# Editing a minibinder against the endonuclease YokF

The target is the SPBc2 prophage-derived endonuclease YokF from Alphaproteobacteria, or possibly one domain of it. The site combines strands bearing hydrophobic, polar and charged side chains with neighbouring loops that contribute to an acidic patch.

Target sequence: MTSHIVVAVYLCAATCQPQQLRVWDGDSFLIGMKHGSERVRVLGLDTAEIDGKCSYEIQMAKKAKRRLAELANGQRIQILRNGKDKYGRTLARVLVNGNDVSQILINEGLARPWHGHREPWC

The starting binder, 73 residues with three helices: GEEEPLPPGERRERRQRAEEEKFLKGNYVYSPSMLVAMGKMYEQGLKEVLKDPSPKNLKNFEEFMEDYRAANQ

Backbone model:
Amino acid sequence: MTSHIVVAVYLCAATCQPQQLRVWDGDSFLIGMKHGSERVRVLGLDTAEIDGKCSYEIQMAKKAKRRLAELANGQRIQILRNGKDKYGRTLARVLVNGNDVSQILINEGLARPWHGHREPWC
Amino acid sequence: GEEEPLPPGERRERRQRAEEEKFLKGNYVYSPSMLVAMGKMYEQGLKEVLKDPSPKNLKNFEEFMEDYRAANQ
Repeated sequence: MTSHIVVAVYLCAATCQPQQLRVWDGDSFLIGMKHGSERVRVLGLDTAEIDGKCSYEIQMAKKAKRRLAELANGQRIQILRNGKDKYGRTLARVLVNGNDVSQILINEGLARPWHGHREPWC
Repeated sequence: GEEEPLPPGERRERRQRAEEEKFLKGNYVYSPSMLVAMGKMYEQGLKEVLKDPSPKNLKNFEEFMEDYRAANQ
């Protein structure tokens, strides 16, 4: 069983405001600490699932989750929203200090580029 | 035979709902690095209020302070 990793960030648009994010996994987080907080799904990447089929997938998922939290904590975050999915999650590009977080995770081997379908991790 | 009977997003959705219920009951982790980040943000927020003590900035800083105190208990 896994839990959120809570991080403190500056959410930036026209101005920057302090906020807390709850990181659920390597490509998903919530904005805020209250019931009904906006759920964000990061575009551009395919990450391992926390409840994956094998220990490798589970361990890669845990690494990606921790890394997303580490990248965001204390930093300036921009959320470039681009629609919602059928579950009501906001689909977005996420920038940490101007750098696309999906590209960072891919470059570090913690995620794969999204190609329109999920590839096996096991 | 089908290898993935549940849609990929449905399994994730179920997990996220369960985790939110646990979070609302107070089951979450505050790390030392998160607490350090909040301390720096407190210092910056105080500077902003001293520069512009508008009702909006004061309220935003007070709300942040409640979170900051709760995280340090």

All structures and effects on binding here are computational judgements, not measurements. Each variant is made from, and compared with, the incumbent, the best design so far.

## 1. Position 34

Q: What happens with glutamate in place of Met34, in the binder's second helix?

A: The variant comes out far ahead in the prediction and becomes the incumbent. Methionine lies against target Val6, Val7 and Gln20; glutamate keeps only Val6. Binder Met41 loses target Pro18, while the first helix gains contacts with target Thr2, Ser3 and Lys34. The benefit may come from this resettling, since the local contacts do not explain it.

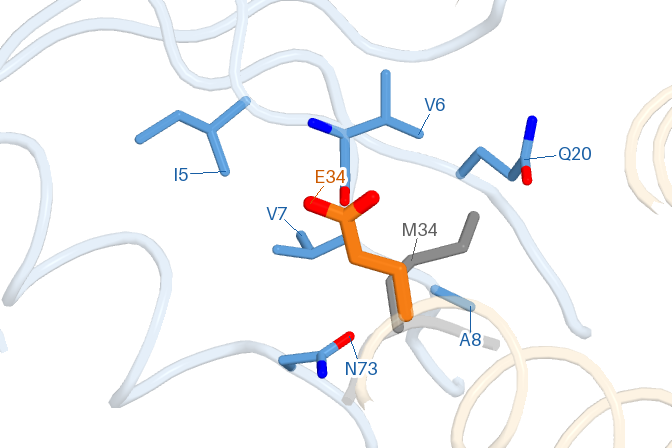
Glutamate (orange) in place of Met34 (gray), with target residues including Val6, Val7 and Gln20 in blue. Dashes in these pictures mark polar contacts in a single prediction; the discussion ignores those that don't recur across predictions.

## 2. Position 24

Q: How does tyrosine fare in place of Leu24, in the first helix?

A: It comes out behind in the prediction, so leucine stays. Tyrosine keeps leucine's contacts with target Lys34 and His35 and adds hydrogen bonds to target Arg22 and the Lys34 backbone. The contacts leave the setback unexplained: extra hydrogen bonds need not improve a design.

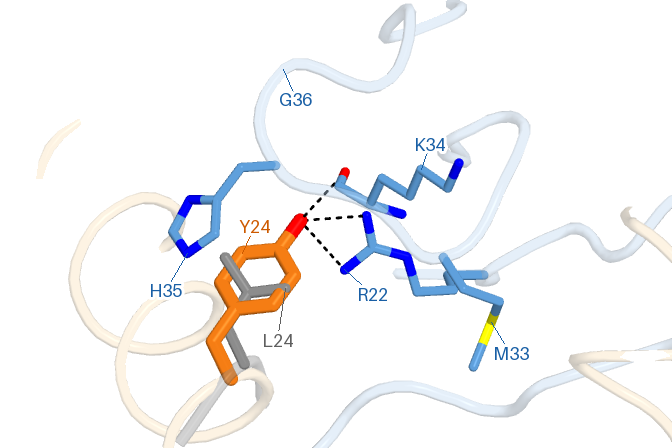
Tyrosine in place of Leu24, beside target Arg22, Lys34 and His35.

## 3. Position 37

Q: What about glutamine in place of Ala37, in the second helix?

A: The prediction puts it ahead, and the edit is carried forward. Alanine merely rests against target Asn73, whereas glutamine's amide hydrogen-bonds to it, plausibly a better match for a polar neighbour. Among other adjustments, binder Ser33 loses its backbone bond to that asparagine, and binder Tyr30 trades target Val6 for Gln20.

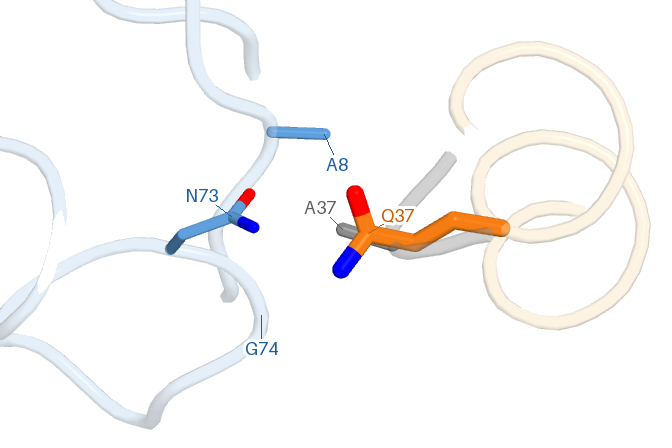
Glutamine in place of Ala37, near target Ala8, Asn73 and Gly74.

## 4. Positions 30 and 66

Q: What follows from asparagine in place of Tyr30, together with valine in place of Glu66?

A: This variant falls far behind in the prediction and is dropped. In the incumbent, the loop tyrosine touches and hydrogen-bonds to target Gln20, and the third-helix glutamate forms a salt bridge with target Lys34. The variant cannot be placed reliably. Lost reach, lost charge or both could be responsible.

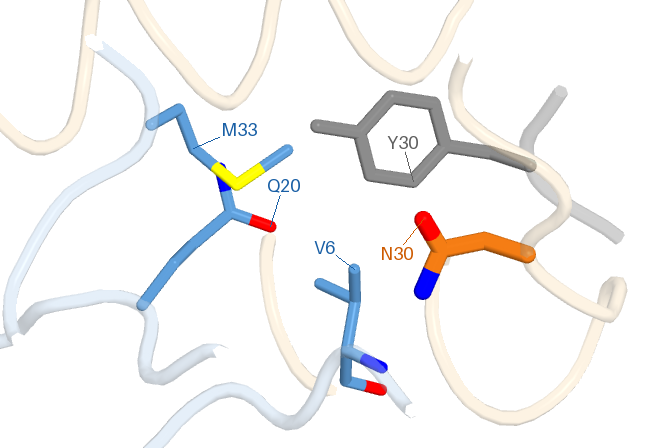
Asparagine in place of Tyr30, overlaid on the earlier pose, with target Val6, Gln20 and Met33.

## 5. Positions 19 and 23

Q: And aspartate in place of Glu19, with tryptophan in place of Phe23, both in the first helix?

A: The pair comes out ahead in the prediction, giving a new incumbent. Where glutamate only grazes target Thr2 and Trp24, aspartate hydrogen-bonds to target Ser3 and Trp24. Tryptophan retains phenylalanine's packing against target His4, Val6, Arg22 and Met33, and its ring NH adds a bond to the Met33 backbone. Either edit could supply the gain.

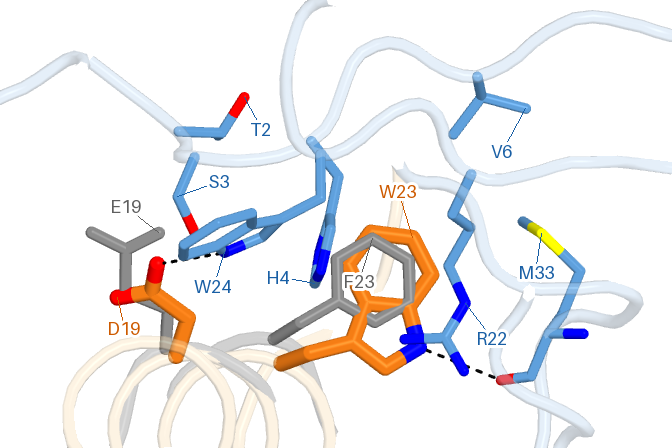
Aspartate in place of Glu19 and tryptophan in place of Phe23, with target Ser3, Trp24 and Met33.

## 6. Position 57

Q: What does alanine do in place of Asn57, in the third helix?

A: It lands far behind in the prediction, and asparagine stays. Asparagine brushes target Thr15 and Gln17, alanine only Gln17, which hardly explains so large an effect. The cause may be indirect: binder Arg12 and Arg15 lose their packing against target Trp24, and binder Gln16 its bond to target Arg39.

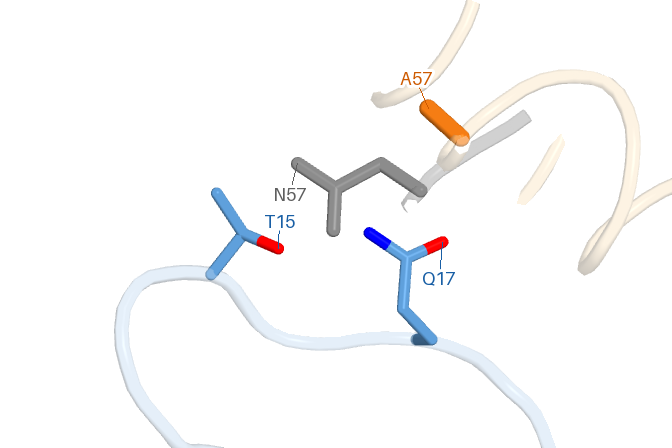
Alanine in place of Asn57, near target Thr15 and Gln17.

## 7. Position 64

Q: How does methionine in place of Phe64, also in the third helix, compare?

A: It comes out far behind in the prediction and is discarded. Phenylalanine lies across target Pro18, Gln19 and Gln20; with methionine, no dependable arrangement emerges. This stretch of strand probably suits a broad, rigid ring better than a flexible chain.

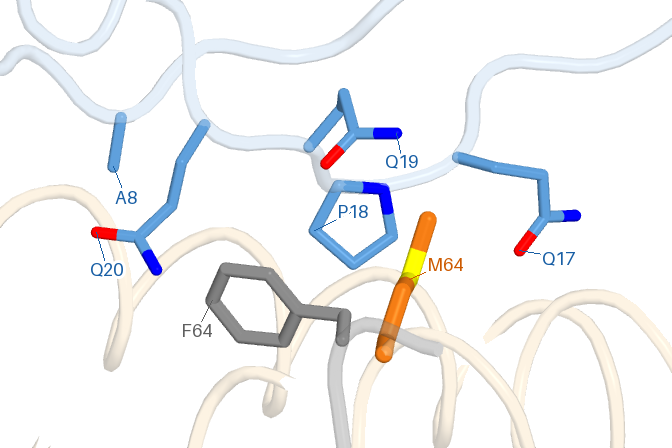
Methionine in place of Phe64, overlaid on the earlier pose, with target Pro18, Gln19 and Gln20.

## 8. Positions 3 and 11

Q: What of serine in place of Glu3, plus tyrosine in place of Arg11?

A: The prediction leaves this variant far behind, so the incumbent holds. Neither residue at loop position 3 engages the target consistently. The first-helix arginine pairs with target Asp51, while neutral tyrosine finds no lasting partner. The missing salt bridge is the likelier cause, though this variant cannot separate the edits.

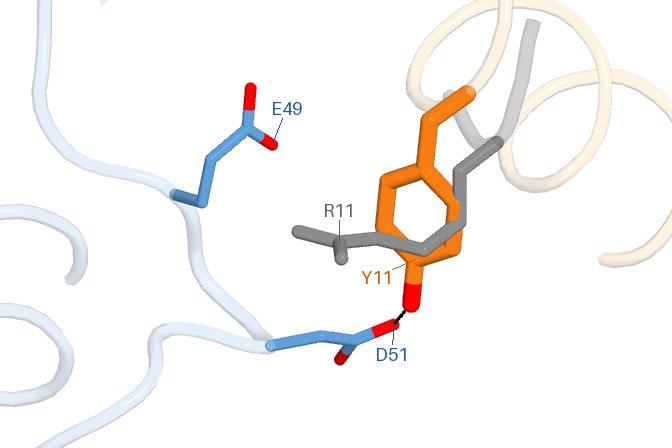
Tyrosine in place of Arg11, near target Glu49 and Asp51.

## 9. Position 13

Q: What happens with glycine in place of Glu13, in the first helix?

A: Glycine comes out far behind in the prediction and is not kept. Glutamate forms a salt bridge with target Arg39 and leans on target Tyr87; the variant's placement is uncertain. Losing the side chain could explain this, as could glycine's tendency to loosen helices.

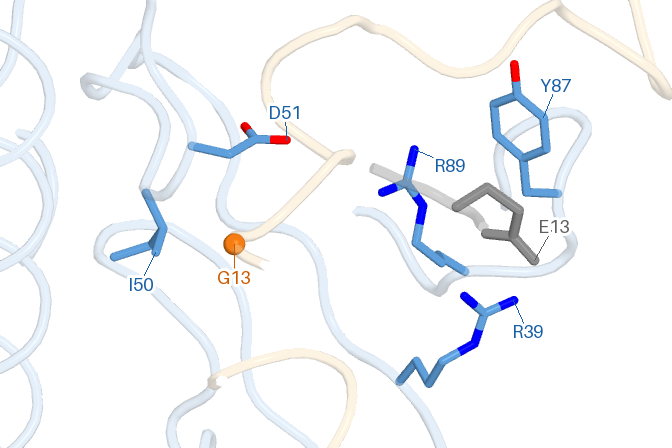
Glycine in place of Glu13, overlaid on the earlier pose, with target Arg39 and Tyr87.

## 10. Position 13 again

Q: And leucine in place of Glu13?

A: It too finishes far behind in the prediction, so glutamate remains. Leucine favors helices and offers bulk, yet no trustworthy complex results. Both substitutions remove the charge facing target Arg39, suggesting that the salt bridge matters beyond helix stability.

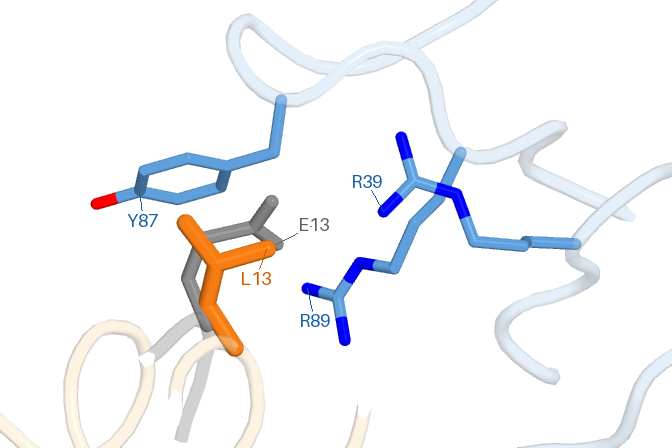
Leucine in place of Glu13, near target Arg39, Tyr87 and Arg89.

## 11. Position 12

Q: How does lysine fare in place of Arg12, in the first helix?

A: It comes out about level in the prediction, and arginine stays. Lysine loses the salt bridge to target Glu49 but keeps those to Asp25 and Asp27, along with contacts to target Trp24 and Ser28. Either long, positive side chain apparently suits this acidic patch, despite target Arg41 and Arg89 nearby.

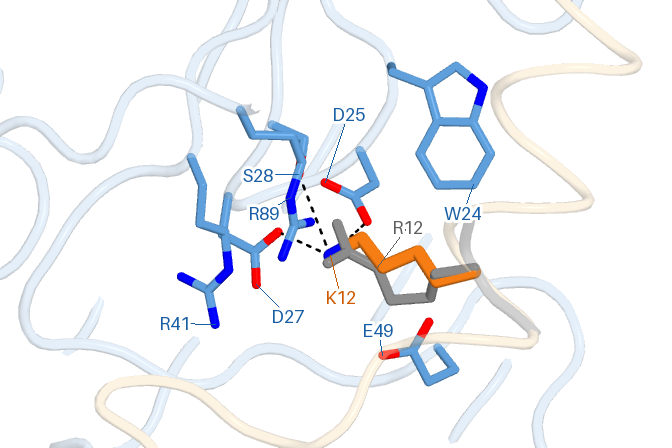
Lysine in place of Arg12, with target Asp25, Asp27 and Glu49.

## 12. Position 67

Q: What does alanine do in place of Asp67, in the third helix?

A: The variant comes out behind in the prediction and is set aside. Aspartate sits against target Gln20 and hydrogen-bonds to it, while alanine scarcely reaches it. That glutamine seems to prefer a polar partner here.

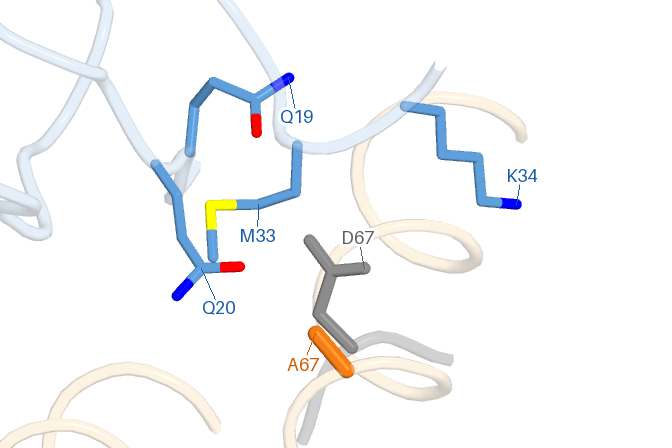
Alanine in place of Asp67, near target Gln19 and Gln20.

## 13. Positions 4 and 41

Q: What follows from tyrosine in place of Glu4, with valine in place of Met41?

A: Together they fall far behind in the prediction; neither is kept. In the second helix, valine retains methionine's contacts with target Ala8, Val9 and Tyr10 and adds Pro18. Loop position 4, previously unengaged, now meets target Arg41, Leu43, Leu91 and Trp114. The binder shifts, and its Arg11 and Arg12 lose salt bridges to target Asp51 and Asp27 respectively, perhaps outweighing the new packing.

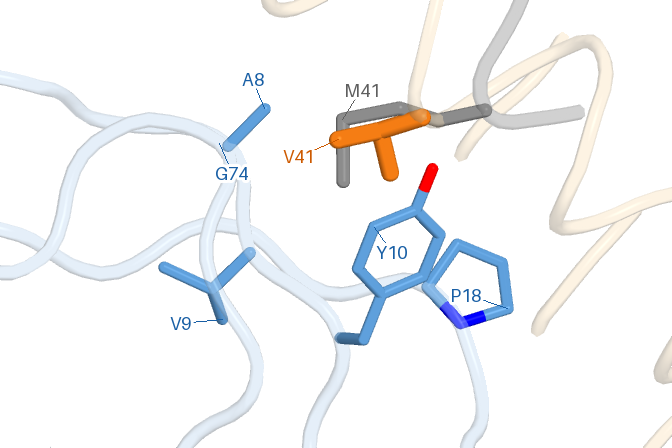
Valine in place of Met41, with target Ala8, Val9, Tyr10 and Pro18.

## 14. Position 3

Q: What about methionine in place of Glu3?

A: The prediction has it roughly level, leaving the incumbent unchanged. Neither side chain holds a contact with the target. This tolerance supports the inference that losing binder Arg11 is what hurts variant 8.

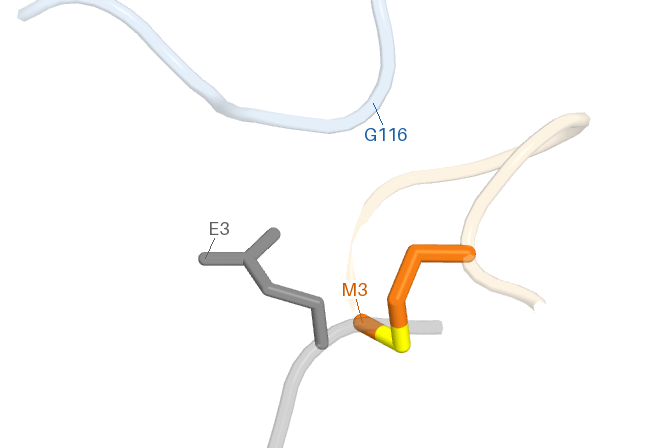
Methionine in place of Glu3, with the old binder overlaid on the new pose, near target Gly116.

## 15. Positions 12 and 67

Q: How does isoleucine in place of Arg12 combine with glycine in place of Asp67?

A: The variant comes out far behind in the prediction and is dropped. It finds no convincing position on the target. Isoleucine cannot reproduce arginine's salt bridges to the acidic patch, nor glycine aspartate's side-chain bond to target Gln20. Both losses may contribute.

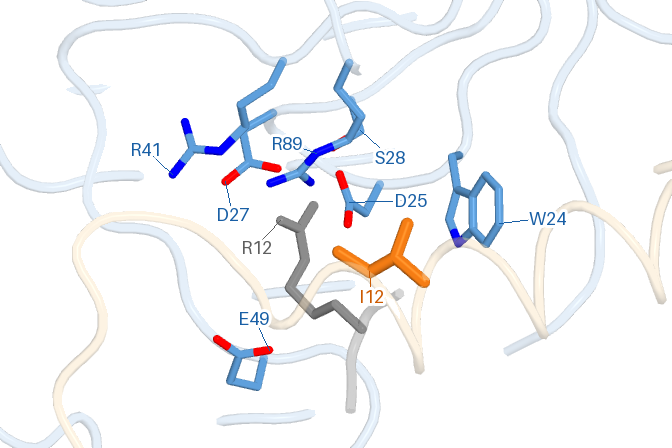
Isoleucine in place of Arg12, near target Asp25, Asp27 and Glu49.

## 16. Position 44

Q: What happens with phenylalanine in place of Gln44, in the second helix?

A: It ends up far behind in the prediction, so glutamine stays. Glutamine rests against target Tyr10, whereas the variant has no reliable docking. The larger ring may not fit, but there are no contacts to confirm that.

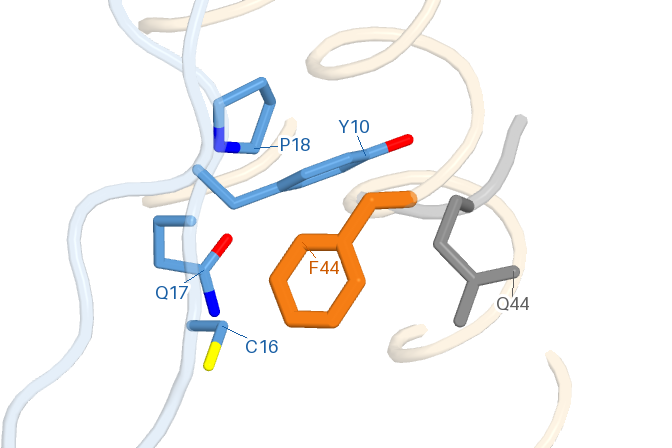
Phenylalanine in place of Gln44, overlaid on the earlier pose, with target Tyr10 and Pro18.

## 17. Position 63

Q: How does methionine fare in place of Glu63, in the third helix?

A: It comes out far behind in the prediction, and the incumbent stands. Glutamate only skims target Gln19 and Gly32, yet replacing it leaves the binder's placement in doubt. Such faint contacts do not explain the result.

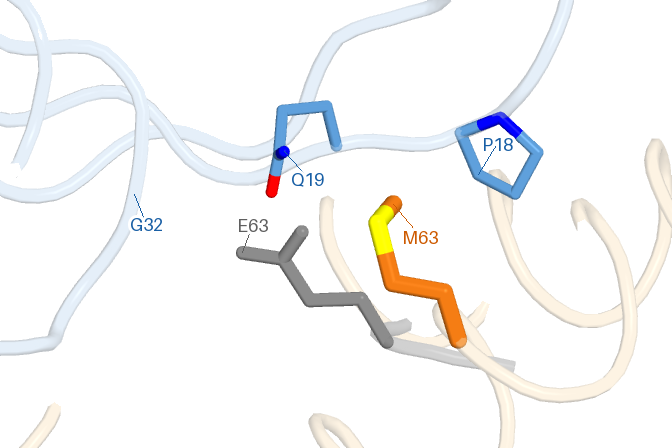
Methionine in place of Glu63, overlaid on the earlier pose, with target Gln19 and Gly32.

## What the target wants

The best design carries glutamate in place of Met34, glutamine in place of Ala37, aspartate in place of Glu19 and tryptophan in place of Phe23. It comes out far ahead of the start in the prediction, with a confidently modelled interface.

Final sequence: GEEEPLPPGERRERRQRADEEKWLKGNYVYSPSELVQMGKMYEQGLKEVLKDPSPKNLKNFEEFMEDYRAANQ

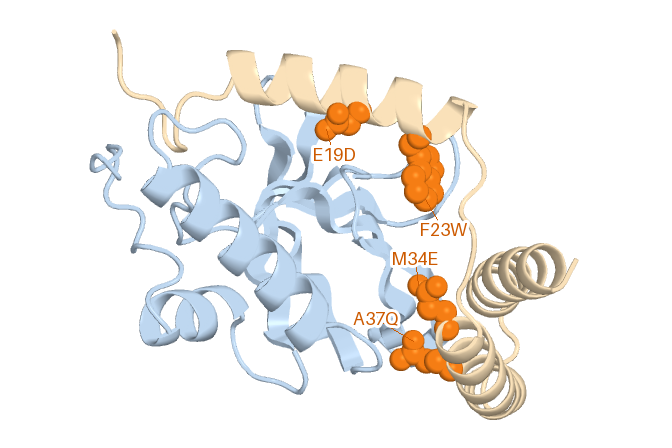
The final complex, with the target pale blue, the binder pale orange and side chains that differ from the start as orange spheres.

Along the binder's first helix, the predictions favor complementary charges: Arg11 and arginine or lysine at 12 facing the acidic patch, and Glu13 facing target Arg39. Binder Arg15 and Glu20 also form salt bridges but are untested. Further along the binder, Asp19 and Trp23 are favored as a pair, and leucine over tyrosine at 24.

In the other helices, the predictions favor glutamate over methionine at 34, glutamine at 37 for target Asn73, an aromatic ring at 64 over target Pro18 to Gln20, and hydrogen-bonding aspartate at 67 beside target Gln20.

They argue against removing the first helix's salt bridges, replacing binder Tyr30 and Glu66 together, or making the nonpolar substitutions tried at binder Gln44, Asn57 and Glu63. A lightly touching residue is not necessarily free to change, and added contacts do not guarantee better predicted binding.